Researcher: The target is FliS, a flagellar secretion chaperone from Bacillota, and the site is a mostly helical surface.

Target sequence: MVQSGANAYMNNSVSTASPQELTLMLYNGAIKFANQGLVELDNKNIEKVNNNLMRVQDIISEFRITLNRDVPIAKEMDKLYEYMIWRLTEANMSKDKAMVEEVIEMLRELRDTWKEAMKLAKTGNKPASGE

Starting nanobody: QVQLVESGGGLVQAGGSLRLSCAASGFTFRRNFRWWYRQAPGKEREWVAAIFPSGKSTWYADSVKGRFTISRDNAKNTVYLQMNSLKPEDTAVYYCNVFYLTPDNGADSYWGQGTQVTVSA

Modelled complex:
């Protein structure tokens, strides 16, 4: 893992967490900020909507920075992250809850996939590797 | 070992439809992403569509949006690409891909051998 993203986000009281646990915390944080953005859309608080959605974008940007570029699918994963960032910008501009909800569902699926990967690694049932 | 087998390709007239299938085997993880790519002769491989592990989220290239639909049947470990309103420029070998995230902030992936789609004018 490239150090700058995960460690910059977690460089204080959570430095004892494993890199895998830090990544899970980032997914959960992004989901939390995105859900708070939905609440503030209902409250019509433009400033808080902007702040919360920007926090989601910051976290996704860290995923892009730390992406392992040596795997063949990395280019497509980067495009997915770019789409999610762009979608949040569009949602923020149009105040469209459905666009935020789309990104939340994508984040949840990514988080759940990460949780499965962590579980399999701990039990020694790591999926077969390849390109 | 992980295997992906595409099927359903063929020759079709412009305006027609085809449904591609991609059956996967040889792995036990449930949360995997499925993508379709295509490669026309003399061109680079082009991403077409993606579907997330639950099937709830999908994503399409602009060139196929509104015409193609990706779906999945997780019980059969199979992903589908319904291709409608086909154009000659859709002519290509279509490849499916499966990948999943790894604990080192990366991904492992596997490719099928492809299925030919030819769209005649």
């Amino acid at each position: 893992m490239v150090q700058s993203g995960a460690n910059a986000y977690m460089n204080n009281s959570v430095s004892t967490a494993s890199p895998q646990e830090l990544t899970l915390m980032l997914y959960n944080g992004a989901i939390k900020f995105a859900n708070q953005g939905l609440v503030e859309l209902d409250n019509k608080n433009i400033e808080k909507v902007n702040n919360n959605l920007m926090r989601v974008q910051d976290i996704i940007s860290e995923f892009r920075i730390t992406l392992n570029r040596d795997v063949p699918i990395a280019k497509e994963m980067d495009k997915l992250y770019e789409y999610m960032i762009w979608r949040l910008t569009e949602a923020n501009m149009s105040k469209d809850k459905a666009m935020v909800e789309e990104v939340i569902e994508m984040l949840r699926e990514l988080r759940d996939t990460w949780k499965e990967a962590m579980k399999l690694a701990k039990t020694g049932n790591k999926p077969a590797s390849g390109e | 070992q992980v295997q992906l087998v595409e099927s359903g390709g063929g020759l079709v007239q412009a305006g027609g439809s085809l449904r591609l299938s991609c059956a996967a085997s040889g792995f036990t993880f449930r949360r995997n992403f499925r993508w379709w790519y295509r490669q026309a002769p003399g061109k680079e491989r082009e991403w077409v569509a993606a579907i997330f592990p639950s099937g709830k989220s999908t994503w399409y290239a602009d060139s196929v949006k509104g015409r193609f639909t990706i779906s999945r049947d997780n019980a059969k470990n199979t992903v589908y690409l319904q291709m409608n309103s086909l154009k000659p420029e859709d002519t290509a070998v279509y490849y499916c891909n499966v990948f999943y995230l790894t604990p080192d902030n990366g991904a492992d992936s596997y490719w099928g051998q492809g299925t030919q789609v030819t769209v005649s004018a």

Modeller: That surface mixes hydrophobic side chains with acidic ones. Every structure and binding outcome here is a computer prediction, with nothing measured. Numbering runs sequentially along each chain, without an antibody scheme.

Researcher: What does Tyr100→Ile + Ser109→His do in the nanobody's CDR3?

Modeller: Predicted binding is about the same, so the starting design remains the current lead. Ile100 gives up the tyrosine's contact with target Pro127, while His109 settles against target Pro72, which the serine only grazes. The loss and gain may offset each other.

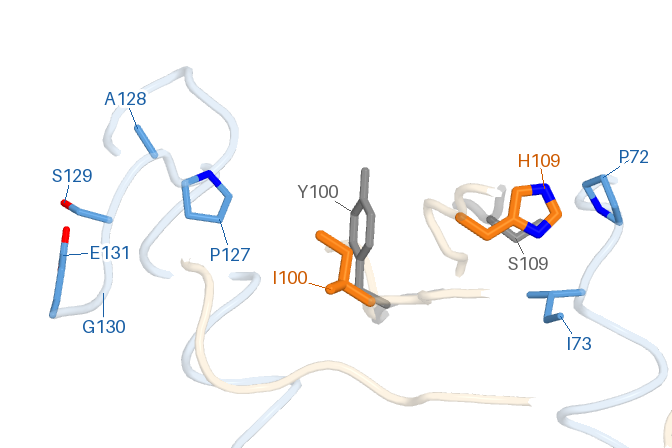
Tyr100→Ile + Ser109→His near target Pro72, Ile73 and Pro127, with old side chains gray, new ones orange and target residues blue. The close-ups each come from a single predicted structure, whose polar contacts are dashed; the discussion ignores those that don't recur across predictions.

Researcher: And Asp108→Glu, in the same loop?

Modeller: Expected affinity hardly moves, and the change is dropped. The aspartate just brushes target Lys126, and the longer glutamate, with the same charge, finds no lasting partner.

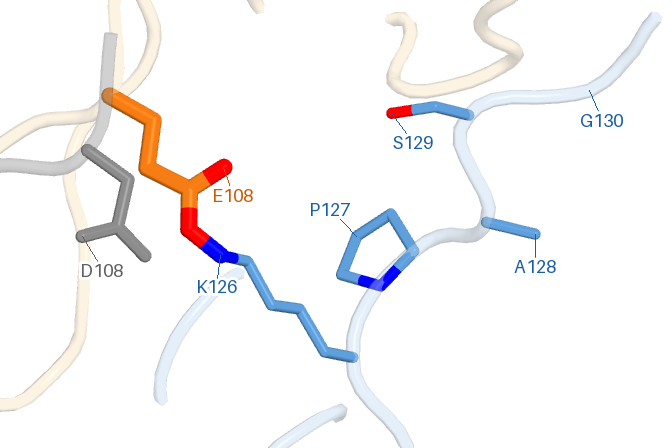
Asp108→Glu beside target Lys126 and Pro127.

Researcher: What about Ser54→Lys + Leu101→Val, in CDR2 and CDR3?

Modeller: This design is a poorer predicted binder. In the current lead, Ser54 hydrogen-bonds to target Glu109 through both backbone and side chain, and Leu101 rests on target Thr113. The variant cannot be placed reliably, so its contacts offer no explanation.

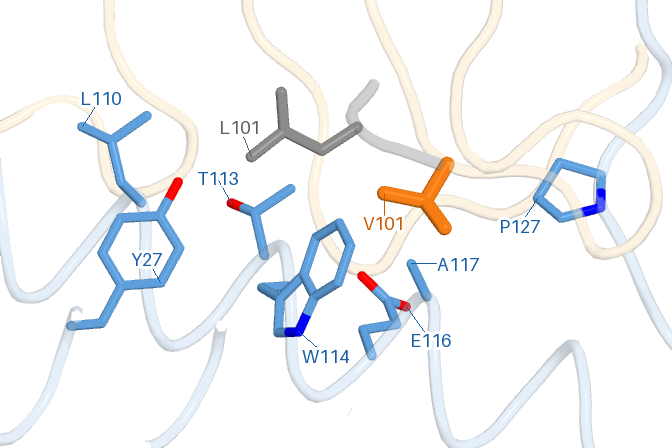
Leu101→Val, laid onto the earlier design's pose, near target Leu110, Thr113 and Trp114.

Researcher: And Ser54→Asn + Tyr100→Glu?

Modeller: The modelled interaction gets weaker, again without a trustworthy pose. Both this design and the previous one remove the serine hydroxyl that bonds to target Glu109. That suggests it matters, but each carries a second change that could be responsible.

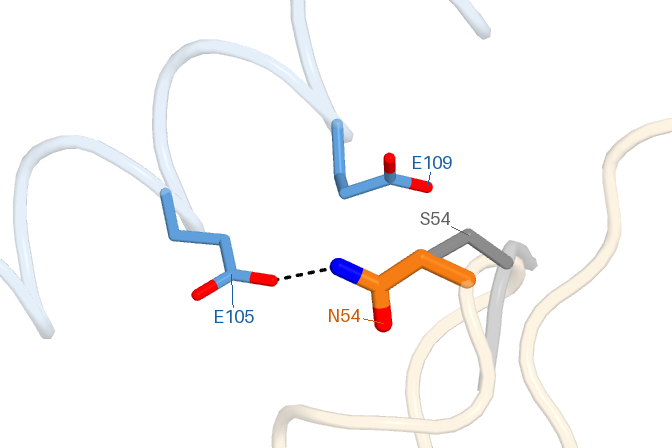
Ser54→Asn near target Glu105 and Glu109.

Researcher: How does Pro103→Ile fare in CDR3?

Modeller: It is computed to be favorable, and this design becomes the current lead. The proline contacts target Gln20, Ala117 and Ala121. Isoleucine keeps these and reaches target Met118, though a backbone hydrogen bond to Gln20 disappears. The larger hydrophobic side chain probably fills this patch better, and a new hydrogen bond from binder Asp104 to target Asn68 may help.

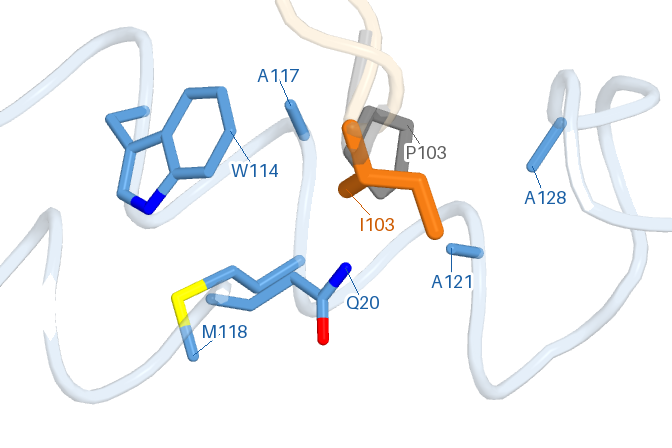
Pro103→Ile among target Gln20, Ala117, Met118 and Ala121.

Researcher: What happens with Phe33→Tyr + Thr58→Arg, in CDR1 and CDR2?

Modeller: The modelled interaction gets much weaker. Tyr33 retains the phenylalanine's contacts with target Leu110 and Thr113, and adds hydrogen bonds to Thr113 and the backbone of target Glu109. Binder position 58 stays at the fringe, near target Glu102 and Met106. Binder Phe29 loses contact with Thr113, but little here explains so large a drop or singles out either change.

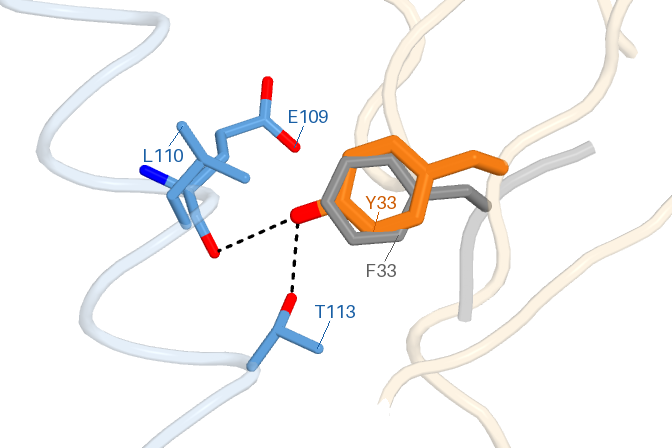
Phe33→Tyr against target Glu109, Leu110 and Thr113.

Researcher: And Ala107→Gly, in CDR3?

Modeller: That is expected to enhance affinity, and it is carried forward. The alanine's contact with target Met77 goes, and glycine only skims target Pro72 and Ile73. Elsewhere, some packing is lost, but binder Arg31 gains a salt bridge to target Glu109, and binder Trp35 and Trp47 meet target Lys79. A more flexible loop may let the nanobody seat differently.

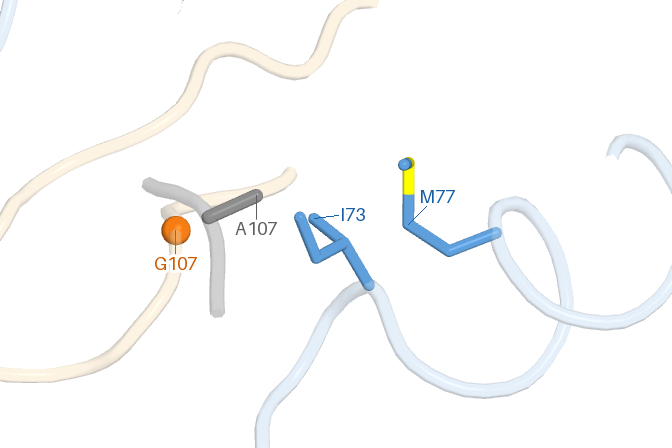
Ala107→Gly near target Ile73 and Met77.

Researcher: What does Phe33→Tyr do alone?

Modeller: It makes a far poorer predicted binder, so the phenylalanine stays. The ring still lies against target Leu110 and Thr113, and the tyrosine hydrogen-bonds to the latter. Since only a hydroxyl is added, burying that polar group may cost more than its bond repays.

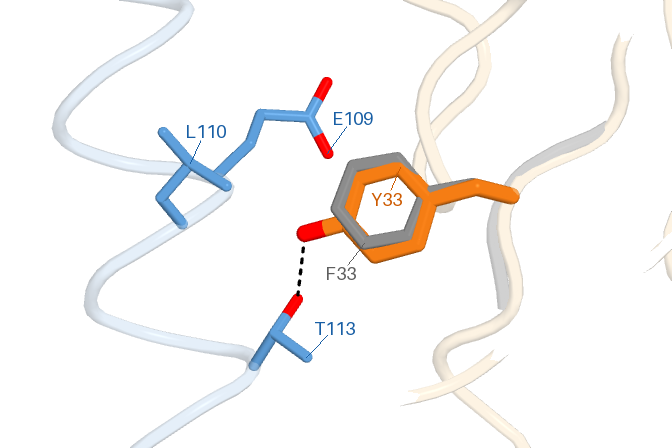
Phe33→Tyr alone, beside target Glu109, Leu110 and Thr113.

Researcher: How about Phe29→Tyr + Leu101→Met, in CDR1 and CDR3?

Modeller: The modelled interaction gets stronger, and both join the current lead. Either ring at binder position 29 touches target Leu120. Met101 keeps the leucine's contacts with target Met77 and Thr113 and extends to target Trp114. Methionine's flexible reach is a plausible cause, although neither change is tested separately.

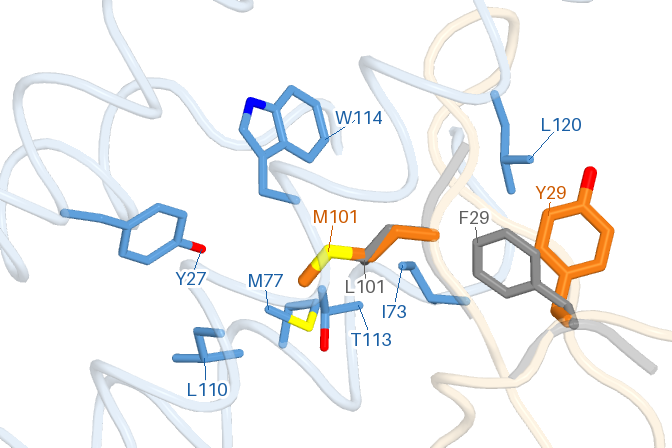
Phe29→Tyr + Leu101→Met with target Met77, Thr113, Trp114 and Leu120.

Researcher: And Ile103→Val?

Modeller: Predicted binding is essentially unchanged, and isoleucine is retained. The shorter valine loses target Ala121 but still covers target Gln20, Trp114, Ala117 and Met118, so either branched hydrophobic residue seems to suit this patch.

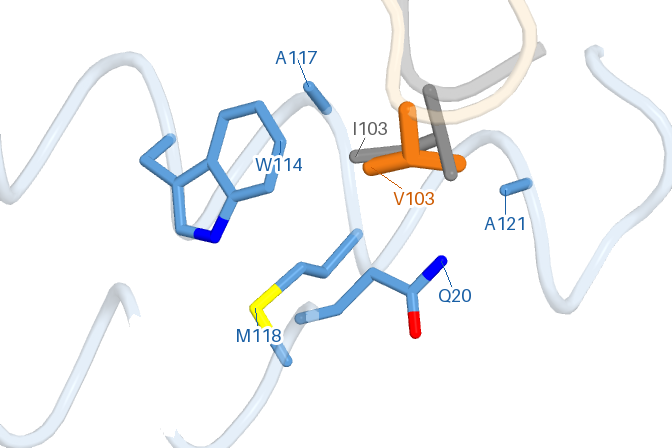
Ile103→Val among target Gln20, Trp114, Ala117, Met118 and Ala121.

Researcher: What comes of Ser57→Ala + Asn105→Arg, in CDR2 and CDR3?

Modeller: This is a better predicted binder and takes over as the current lead. Both positions are peripheral before and after, 57 near target Glu105 and Glu109, and 105 near target Val71. Binder Pro53 gains contact with target Glu109, and binder Trp59 with target Met106. The benefit may be indirect, and cannot be assigned to either change.

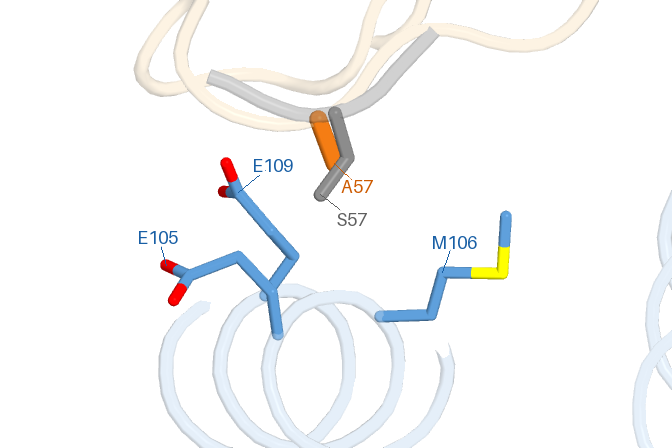
Ser57→Ala near target Glu105, Met106 and Glu109.

Researcher: And Arg31→Tyr + Thr58→Val, in CDR1 and CDR2?

Modeller: The pair is computed to be unfavorable. Tyrosine preserves the arginine's packing against target Asp112, Thr113 and Glu116, but loses its salt bridge to target Glu109 and its hydrogen bonds. The bridge from binder Arg30 to Glu116 also goes. Binder position 58 remains marginal, so lost charge pairing is the likelier cause.

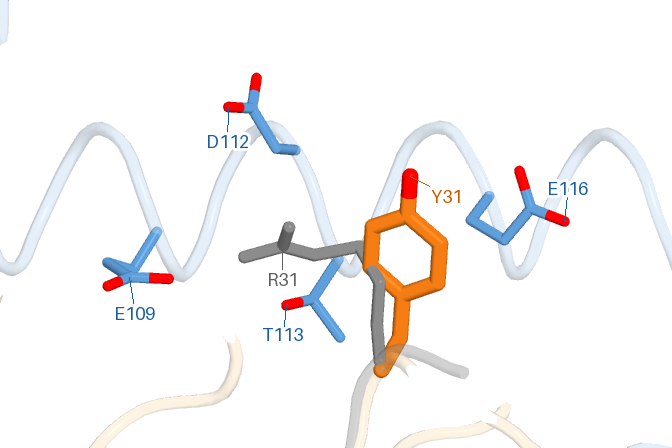
Arg31→Tyr facing target Glu109, Asp112, Thr113 and Glu116.

Researcher: What about Phe33→Leu?

Modeller: It is expected to reduce affinity. Where the ring lies against target Leu110 and Thr113, leucine scarcely reaches Leu110, and binder Met101 also loses target Met77. Taken with the tyrosine result, this suggests the position needs a full-sized ring without a polar tip.

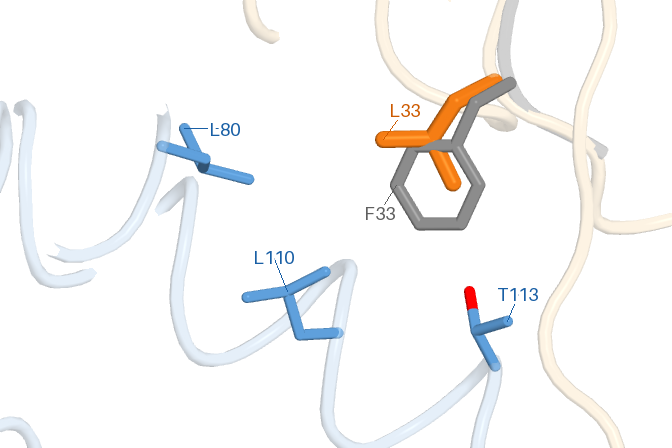
Phe33→Leu near target Leu80, Leu110 and Thr113.

Researcher: How does Arg30→Ser do in CDR1?

Modeller: The modelled interaction weakens, so arginine stays. Its salt bridge to target Glu116 becomes a hydrogen bond from the neutral serine, which probably complements this acidic stretch less well.

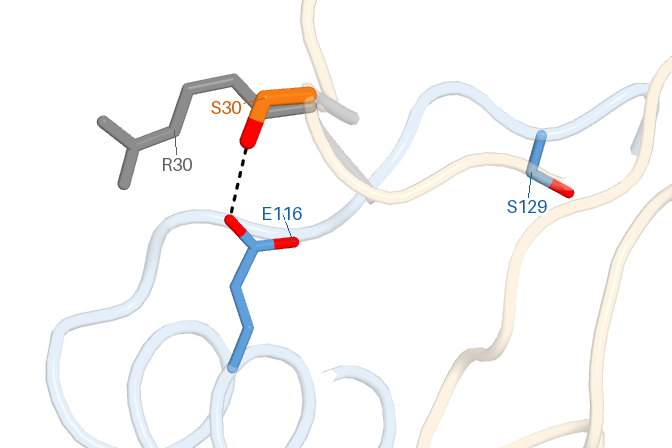
Arg30→Ser beside target Glu116 and Ser129.

Researcher: And Phe52→Ile, in CDR2?

Modeller: That is computed to be strongly unfavorable. The phenylalanine spans target Leu80, Met106 and Glu109, whereas isoleucine misses Leu80. Binder Arg30 also loses its salt bridge, and binder Arg31 swaps hydrogen-bond partners, so the ring may help position the neighboring loop.

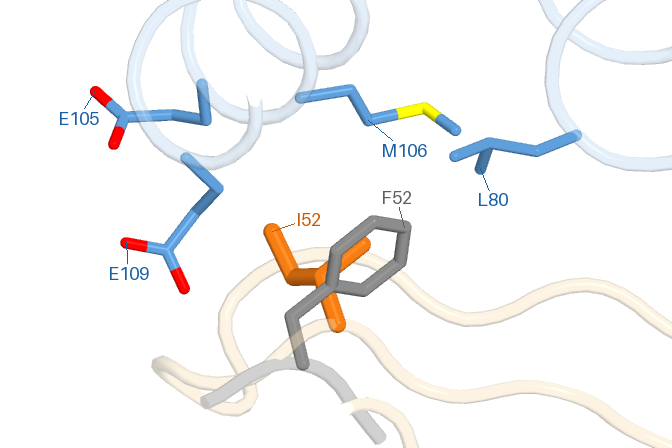
Phe52→Ile among target Leu80, Met106 and Glu109.

Researcher: What does Phe52→Pro do?

Modeller: It gives a much poorer predicted binder. Of the ring's partners, proline keeps only target Glu109. Binder Trp59 comes away from target Lys79 and Leu80, and binder Tyr37 loses its hydrogen bond to target Glu76. Contacts gained elsewhere apparently cannot replace the aromatic bulk, and proline may also strain the backbone.

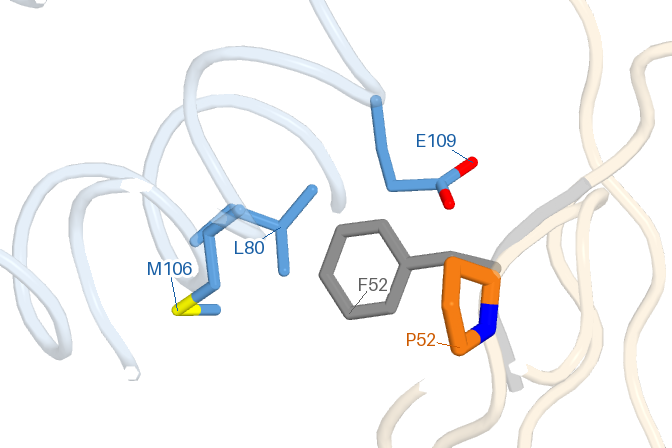
Phe52→Pro with target Leu80, Met106 and Glu109.

Researcher: Which design is best overall?

Modeller: The one carrying Phe29→Tyr + Ser57→Ala + Leu101→Met + Pro103→Ile + Asn105→Arg + Ala107→Gly. It is a far better predicted binder than the start, with a confidently modelled interface.

Final nanobody: QVQLVESGGGLVQAGGSLRLSCAASGFTYRRNFRWWYRQAPGKEREWVAAIFPSGKATWYADSVKGRFTISRDNAKNTVYLQMNSLKPEDTAVYYCNVFYMTIDRGGDSYWGQGTQVTVSA

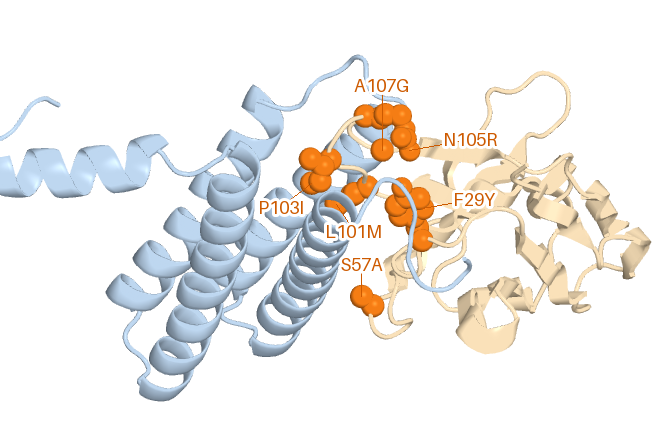
The final complex, with the target pale blue, the binder pale orange and side chains that differ from the start as orange spheres.

Researcher: So what does this target want from a binder?

Modeller: The predictions favor a hydrophobic center, with binder Phe33 on target Leu110 and Thr113, and binder Phe52 across target Leu80 and Met106. In CDR3 they favor isoleucine or valine at 103 and glycine at 107. Binder Met101 reaches target Trp114, though its predicted benefit appears only alongside binder Tyr29.

They also favor positive charge facing the acidic helix, with binder Arg30 and Arg31 pairing with target Glu116 and Glu109, and binder Ser54 hydrogen-bonding to the latter. Binder Trp35, Tyr37, Trp47, Trp59 and Phe99 line the target helix from Ile73 to Tyr83, but no change tests them.

They argue against shrinking either central phenylalanine, adding a hydroxyl at 33 or removing Arg30, and less certainly against replacing Arg31 or Ser54. An extra hydrogen bond is no guarantee of stronger predicted binding.